# A nanobody interface with Cas2

The target is Cas2 from Alphaproteobacteria, a CRISPR-associated endoribonuclease.

Target sequence: MWVWALFDLPVLTKIERKNASQFRNDLLDLGFQMVQFSVYLRHAYSKEKADAIAAKVGACVPESGHVQVLFFTDRQYQLTQSYHGKATSGPTREKPDQLTLF

The site combines a largely polar helical face, strands bearing hydrophobic side chains, and a loop near the C-terminus. The binder is a nanobody, numbered sequentially along its chain.

Starting nanobody: QVQLVESGGGLVQAGGSLRLSCAASGATVRDFFMTWFRQAPGKEREFVAAVEAGDDSTTYLPSVKGRFTISRDNAKNTVYLQMSSLKPEDTAVYYCGGQDSSTIPIFGGKEYWGQGTQVTVSS

Modelled complex:
């Protein structure tokens, strides 16, 4: 089962930026990887584990931010389709391999 | 037009150090969320480090904490990645990325990327 954390955090003040940076560090320490600048992803071997991870993510949310946690089965994740614009630079984004996780 | 140009990559011995630079034009790095990603051949891109717009709030991949430091020089409009205690597993193309954070985006803002710089760590 795949766990997706999508967040929207304020970053206008110094305190807000520090809180956002701390939340990103917390997600990485929980085993998530950044797939987009506000989108983090982790695999869990069961629904029970996925729910426990989501609860830990919820406990880390800054006061003025919000986070949505999405759950996908391994089958649903395997069906992911990726499309690229014609003028792209930077690291390539590949169709996810269900057995390859970073 | 926003452009990010990485430099400072090369071949280095394991345990060595290297400093990557990301020079920006058409953007003010102070107002950007700035990041380094890396990608080895045939692998997914991996986040390495980031710094929030406006200050020095930083985020690191756990495996590079204590070895890598991201920093910003607003006077030179440049972001650095200081890498030390380099390991063969750090071998990759390193990409500088950025997103304008001077305004709150409704949906994730445009991501800007450089062309990458190769880092090779030999044993």

At the outset, the nanobody's CDR2 loop lies along the helical face at Cas2 Arg17, Arg24 and Asn25. Side chains from CDR1 and CDR3 gather around Cas2 Phe37, while the framework meets Cas2 Leu28, Met34 and the loop from Ser89 to Glu94. Every structure here, like every gain, loss or lack of effect, is computed rather than measured. Each design mutates the best nanobody so far, called the incumbent, and is compared with it.

(1) The first mutation is serine 57 to threonine, in CDR2. The serine rests against Cas2 Arg17 and hydrogen-bonds to the backbone of Cas2 Lys18. The design is predicted to bind worse and is set aside. It cannot be placed reliably on the target, so crowding by the added methyl group is only a possibility.

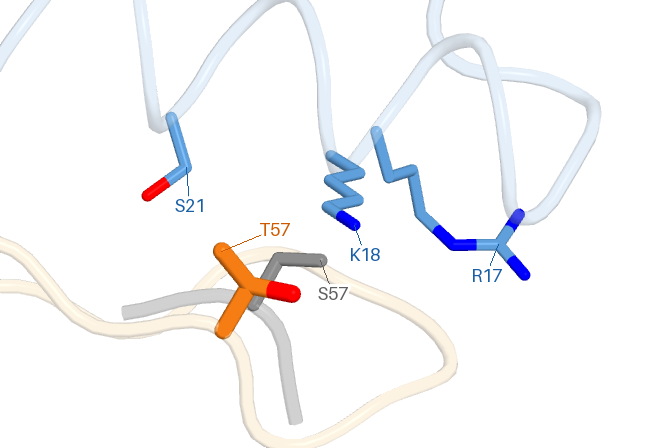
Serine 57 to threonine beside Cas2 Arg17, Lys18 and Ser21, with the old side chain gray, the new one orange and target residues blue. Dashes in these pictures mark polar contacts in a single prediction; the text counts only contacts that most of the models share.

(2) Glycine 54 to phenylalanine is paired with glutamine 99 to alanine. The glycine grazes Cas2 Arg17, and the glutamine lies against Cas2 Phe37. The pair is predicted to be very harmful, and neither is kept. No dependable binding arrangement emerges; added bulk in CDR2, lost packing in CDR3, or both could be responsible.

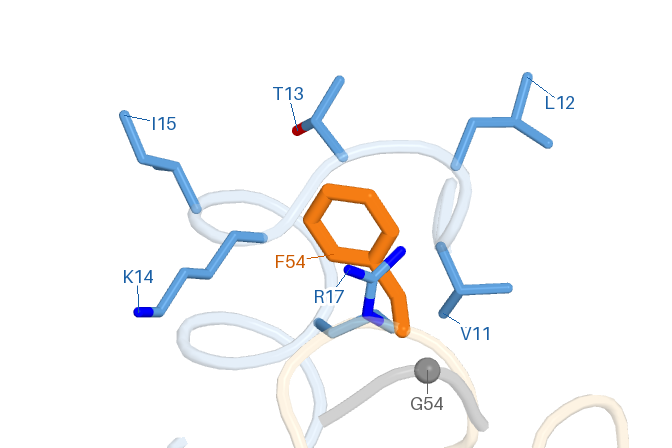
Glycine 54 to phenylalanine, superimposed on the earlier pose near Cas2 Val11 through Ile15 and Arg17.

(3) Proline 105 to glycine alters a CDR3 residue that has no persistent contact with the target. This mutation is predicted to boost binding, and the design becomes the incumbent. Gly105 brushes Cas2 Phe7, Asp8 and Ser38, and its neighbor Ile106 now meets that phenylalanine. Removing the proline ring probably frees the backbone to settle against the target.

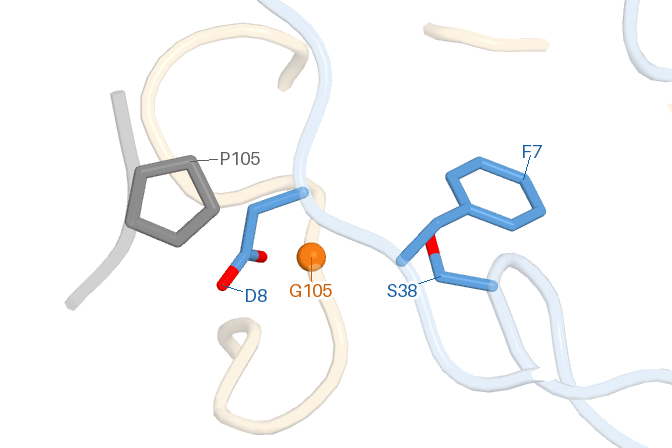
Proline 105 to glycine near Cas2 Phe7, Asp8 and Ser38, with the old binder superimposed on the new pose.

(4) Threonine 59 to arginine replaces a side chain that hydrogen-bonds to the backbone of Cas2 Ser21 and contacts Cas2 Arg24 and Asn25. The design is expected to be a much weaker binder and is dropped. Its placement is uncertain, but a long cation plausibly fits poorly beside the target's own arginine.

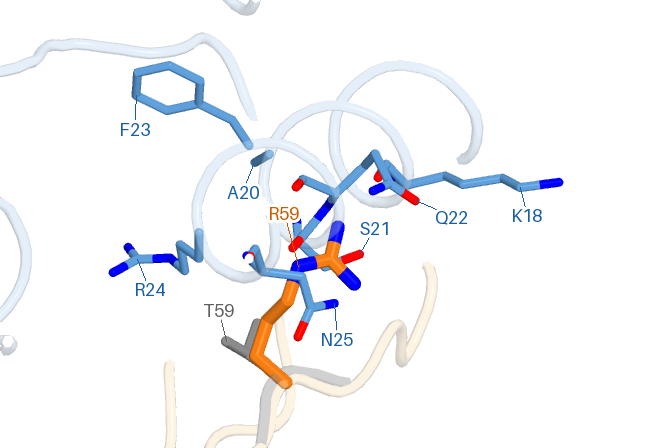
Threonine 59 to arginine, superimposed on the earlier pose near Cas2 Ser21, Arg24 and Asn25.

(5) Isoleucine 104 to alanine shortens a CDR3 residue that only skims Cas2 Asp8, Val11, Arg24, Phe37 and Ser38. The mutation is predicted to be harmless but offers no clear gain, so the isoleucine stays. Ala104 retains just a faint contact with Cas2 Asp8, suggesting that the larger side chain contributes little at this stage.

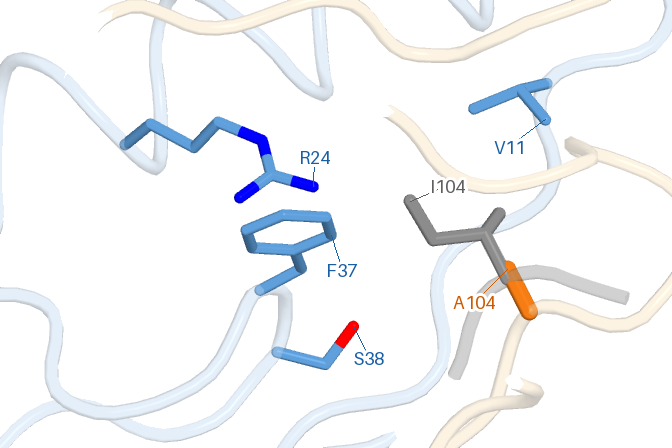
Isoleucine 104 to alanine, with Cas2 Val11, Arg24, Phe37 and Ser38.

(6) Aspartate 55 to glycine comes with glutamine 99 to methionine. The aspartate forms a salt bridge with Cas2 Arg17, and the glutamine contacts Cas2 Phe37. The design is predicted to bind better, and both mutations are carried forward. Gly55 makes no lasting contact, while Met99 and now Ile104 lie against Cas2 Phe37. Flexible, nonpolar methionine may suit that ring, and the salt bridge may be dispensable, but the two effects cannot be separated.

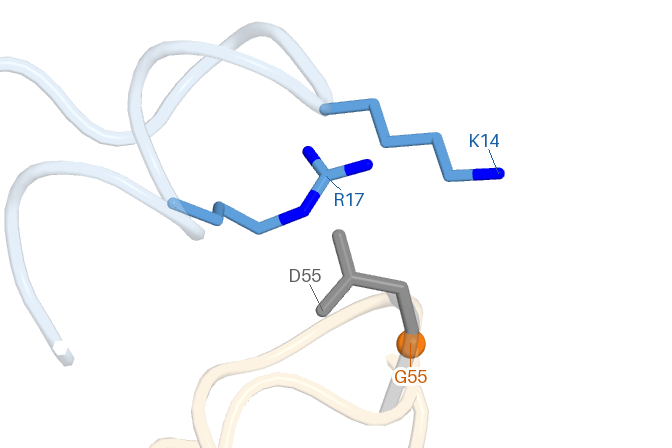
Aspartate 55 to glycine, with Cas2 Lys14 and Arg17.

(7) This design combines glycine 54 to asparagine with isoleucine 104 to arginine. The glycine lightly touches Cas2 Arg17, and the isoleucine leans on Cas2 Phe37. The combination is predicted to diminish binding, leaving the incumbent in place. Asn54 gains packing and a backbone hydrogen bond with Cas2 Arg17, but Arg104 merely grazes Cas2 Leu9, and binder Gly105 loses a backbone hydrogen bond to Cas2 Ser38. The CDR3 losses may outweigh the gains, although neither mutation is tested alone.

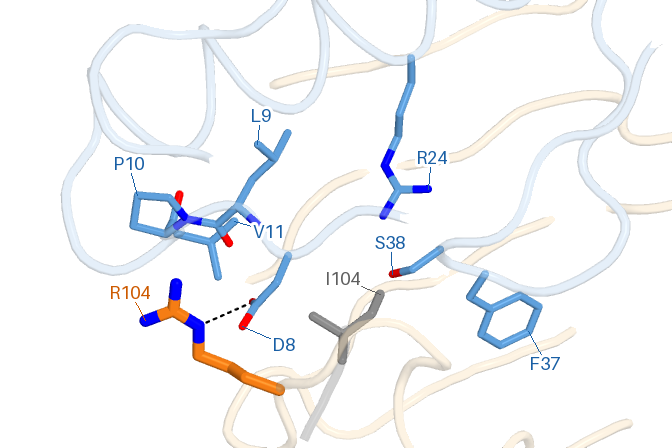
Isoleucine 104 to arginine, with Cas2 Leu9, Arg24, Phe37 and Ser38.

(8) Isoleucine 106 to proline changes a CDR3 residue that sits against Cas2 Leu6 and Phe7. The mutation is predicted to be helpful and joins the incumbent. Pro106 keeps both contacts and adds Cas2 Asp8. Its ring probably steadies the loop while still offering a nonpolar surface, a restraint that seems to suit this position better than 105.

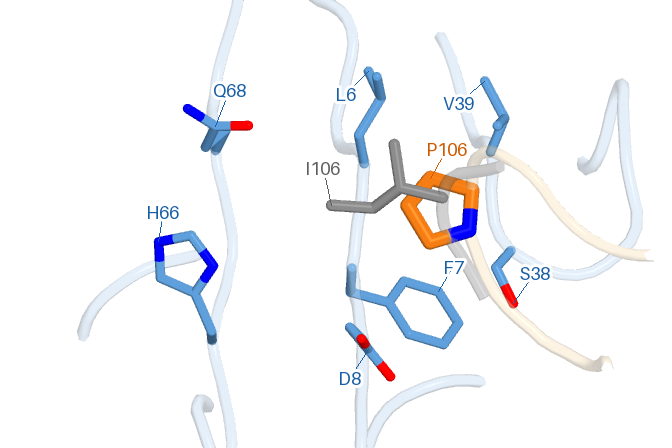
Isoleucine 106 to proline, with Cas2 Leu6, Phe7 and Asp8.

(9) Methionine 99 to tyrosine makes an aromatic residue of one already touching Cas2 Phe37. The design is predicted to bind far worse, so methionine remains. Tyr99 still reaches the target ring, but binder Pro106 loses Cas2 Phe7 and Asp8, and binder Thr59 loses its hydrogen bond to Cas2 Ser21. The bulkier, stiffer side chain may shift the surrounding interface.

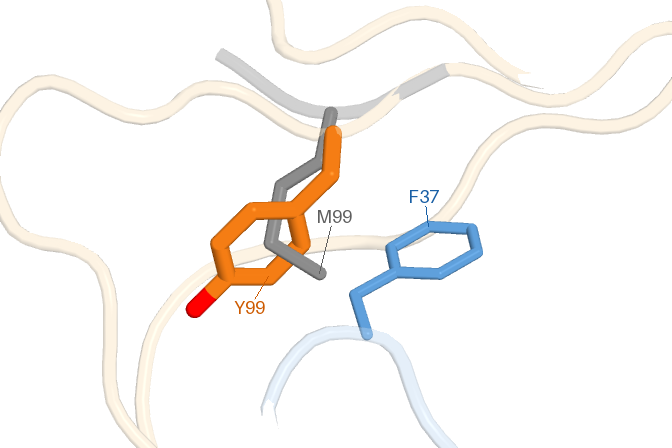
Methionine 99 to tyrosine, with Cas2 Phe37.

(10) Isoleucine 104 to tyrosine enlarges another neighbor of Cas2 Phe37. A much weaker binder is expected, and the incumbent stands. Tyr104 lies against Cas2 Val11 instead, and binder Pro106 again parts from Cas2 Phe7 and Asp8. Since alanine is tolerated in an earlier background, excess bulk is a likelier cause than the missing isoleucine contact alone.

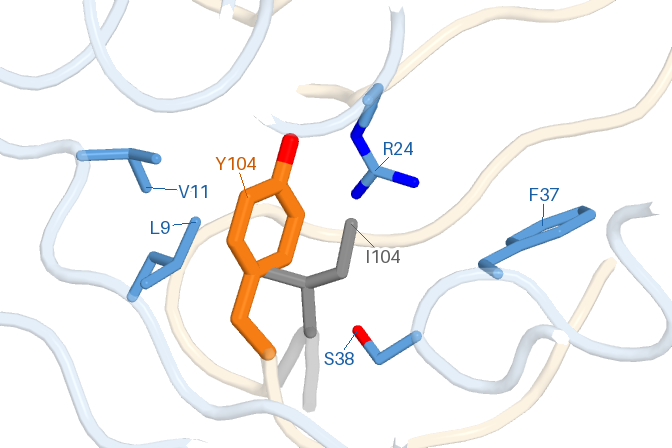
Isoleucine 104 to tyrosine, with Cas2 Val11, Arg24 and Phe37.

(11) Phenylalanine 33 to tryptophan expands a CDR1 ring that contacts Cas2 Arg24 and Phe37. The mutation is predicted to diminish binding sharply and is not retained. Trp33 keeps both partners and adds Cas2 Met34, but binder Arg45 leaves Cas2 Arg93 and binder Pro106 leaves Cas2 Asp8. Making room for the indole may tilt the nanobody.

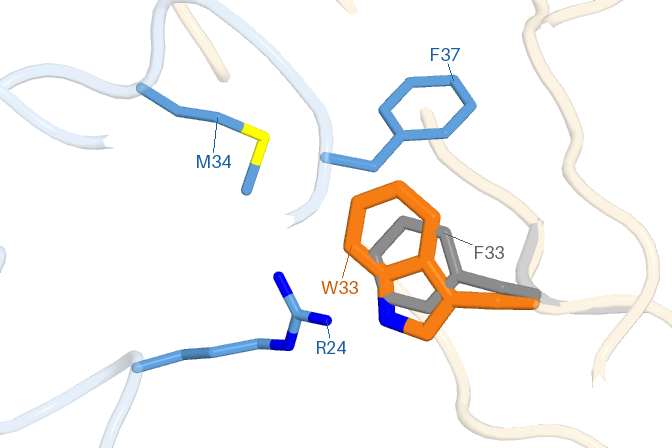
Phenylalanine 33 to tryptophan, with Cas2 Arg24, Met34 and Phe37.

(12) Serine 101 to arginine lengthens a CDR3 residue that just reaches Cas2 Val11. This is predicted to be very harmful, and the serine stays. Arg101 contacts that valine and hydrogen-bonds to the backbone of Cas2 Leu9, but brings its charge close to Cas2 Arg24. Binder Glu52 loses its salt bridge to that arginine, and binder Glu44 separates from Cas2 Glu94. Disturbed charge pairing probably costs more than the new contacts return.

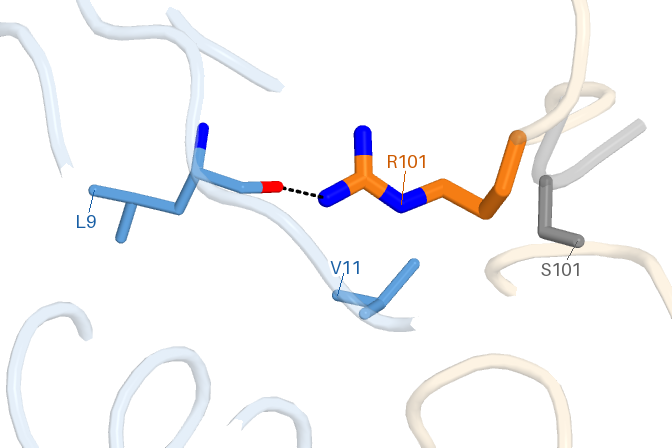
Serine 101 to arginine, with Cas2 Leu9 and Val11.

(13) Glutamate 52 to tryptophan replaces the CDR2 residue that pairs with Cas2 Arg24 and rests against Cas2 Arg17. The design is predicted to bind much worse and is discarded. There is no trustworthy model of the complex, but a large neutral ring cannot form the salt bridge and may also crowd the helix.

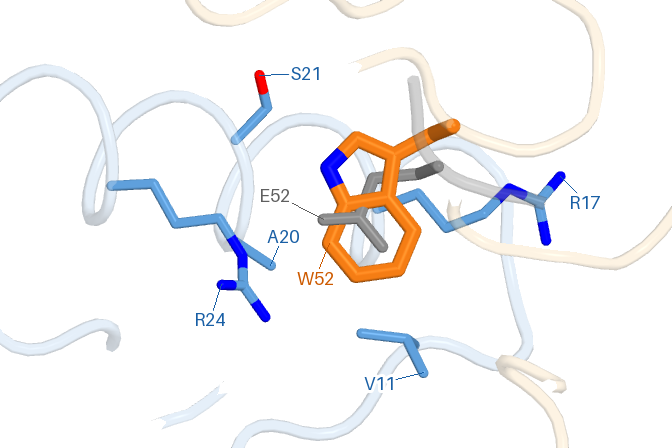
Glutamate 52 to tryptophan, with Cas2 Arg17, Ser21 and Arg24.

(14) Glycine 55 to arginine adds a side chain where the binder only brushes Cas2 Arg17. Predicted binding is essentially unchanged, and the glycine is kept. Arg55 approaches the like-charged Cas2 Lys14 without evident cost, perhaps because water screens the charges at the rim of the interface.

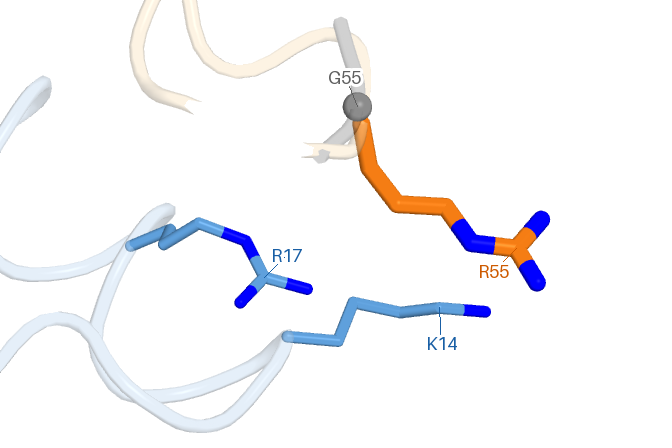
Glycine 55 to arginine, with Cas2 Lys14 and Arg17.

(15) Isoleucine 104 to tryptophan accompanies glycine 105 to proline. The isoleucine contacts Cas2 Phe37, and the glycine backbone hydrogen-bonds to Cas2 Ser38. The design is expected to be a far weaker binder, and both mutations are dropped. Those interactions give way to glancing contacts with Cas2 Asp8 and, for the tryptophan, Cas2 Leu9. Earlier designs make both bulk at 104 and rigidity at 105 plausible causes.

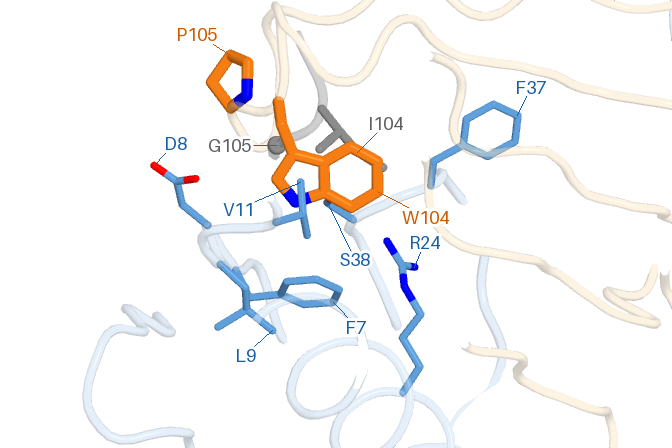
Isoleucine 104 to tryptophan and glycine 105 to proline, with Cas2 Asp8, Leu9, Phe37 and Ser38.

(16) Alanine 53 to aspartate puts a charge on a CDR2 residue whose backbone hydrogen-bonds to Cas2 Arg17. The mutation is predicted to diminish binding greatly and is not kept. Asp53 preserves that bond and adds a salt bridge to the same arginine, so the local contacts do not explain the result. The cost may lie elsewhere: binder Thr59 loses its bond to Cas2 Ser21, and binder Pro106 loses Cas2 Phe7 and Asp8.

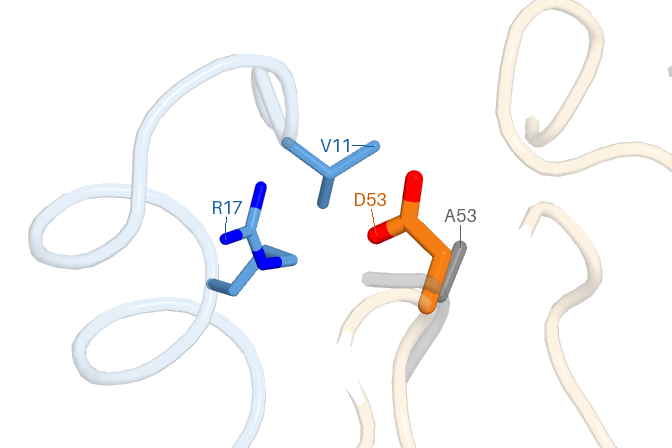
Alanine 53 to aspartate, with Cas2 Val11 and Arg17.

The best design overall is design 8, which carries aspartate 55 to glycine, glutamine 99 to methionine, proline 105 to glycine and isoleucine 106 to proline. It is predicted to bind far better than the starting nanobody, with moderate confidence in the modelled interface.

Final nanobody: QVQLVESGGGLVQAGGSLRLSCAASGATVRDFFMTWFRQAPGKEREFVAAVEAGGDSTTYLPSVKGRFTISRDNAKNTVYLQMSSLKPEDTAVYYCGGMDSSTIGPFGGKEYWGQGTQVTVSS

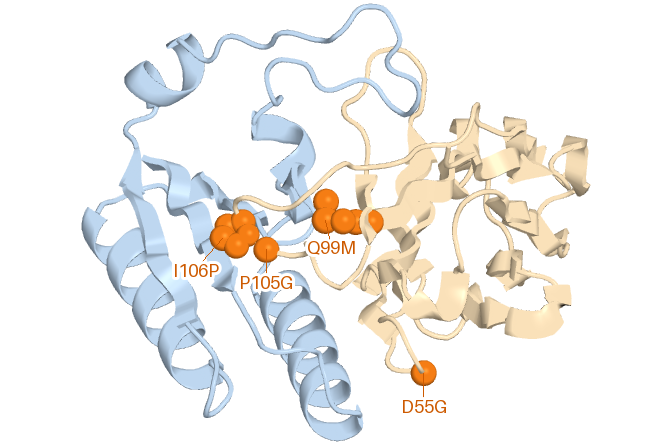
The final complex, with Cas2 pale blue, the nanobody pale orange and the side chains that differ from the start as orange spheres.

Against Cas2, the predictions favor moderately sized nonpolar side chains around target Phe37, supplied by binder Phe33, Met99 and Ile104. They also favor a flexible Gly105 followed by a rigid Pro106, which together engage Cas2 Ser38 and Leu6 through Asp8. Along the helix, they prefer an acidic Glu52 opposite Cas2 Arg24, with small hydroxyl-bearing residues nearby, serine at binder position 57 and threonine at 59. Framework Phe37 and Phe47 cover Cas2 Met34, while framework Gln39, Arg45, Tyr95 and Trp113 surround Cas2 Pro91, although no mutation tests these contacts.

The predictions disfavor larger aromatics at binder positions 33, 99 and 104, arginine at 59 or 101 near Cas2 Arg24, and aspartate at 53, whereas position 55 is comparatively permissive. An added local contact appears to be worth little when it displaces contacts elsewhere in the interface.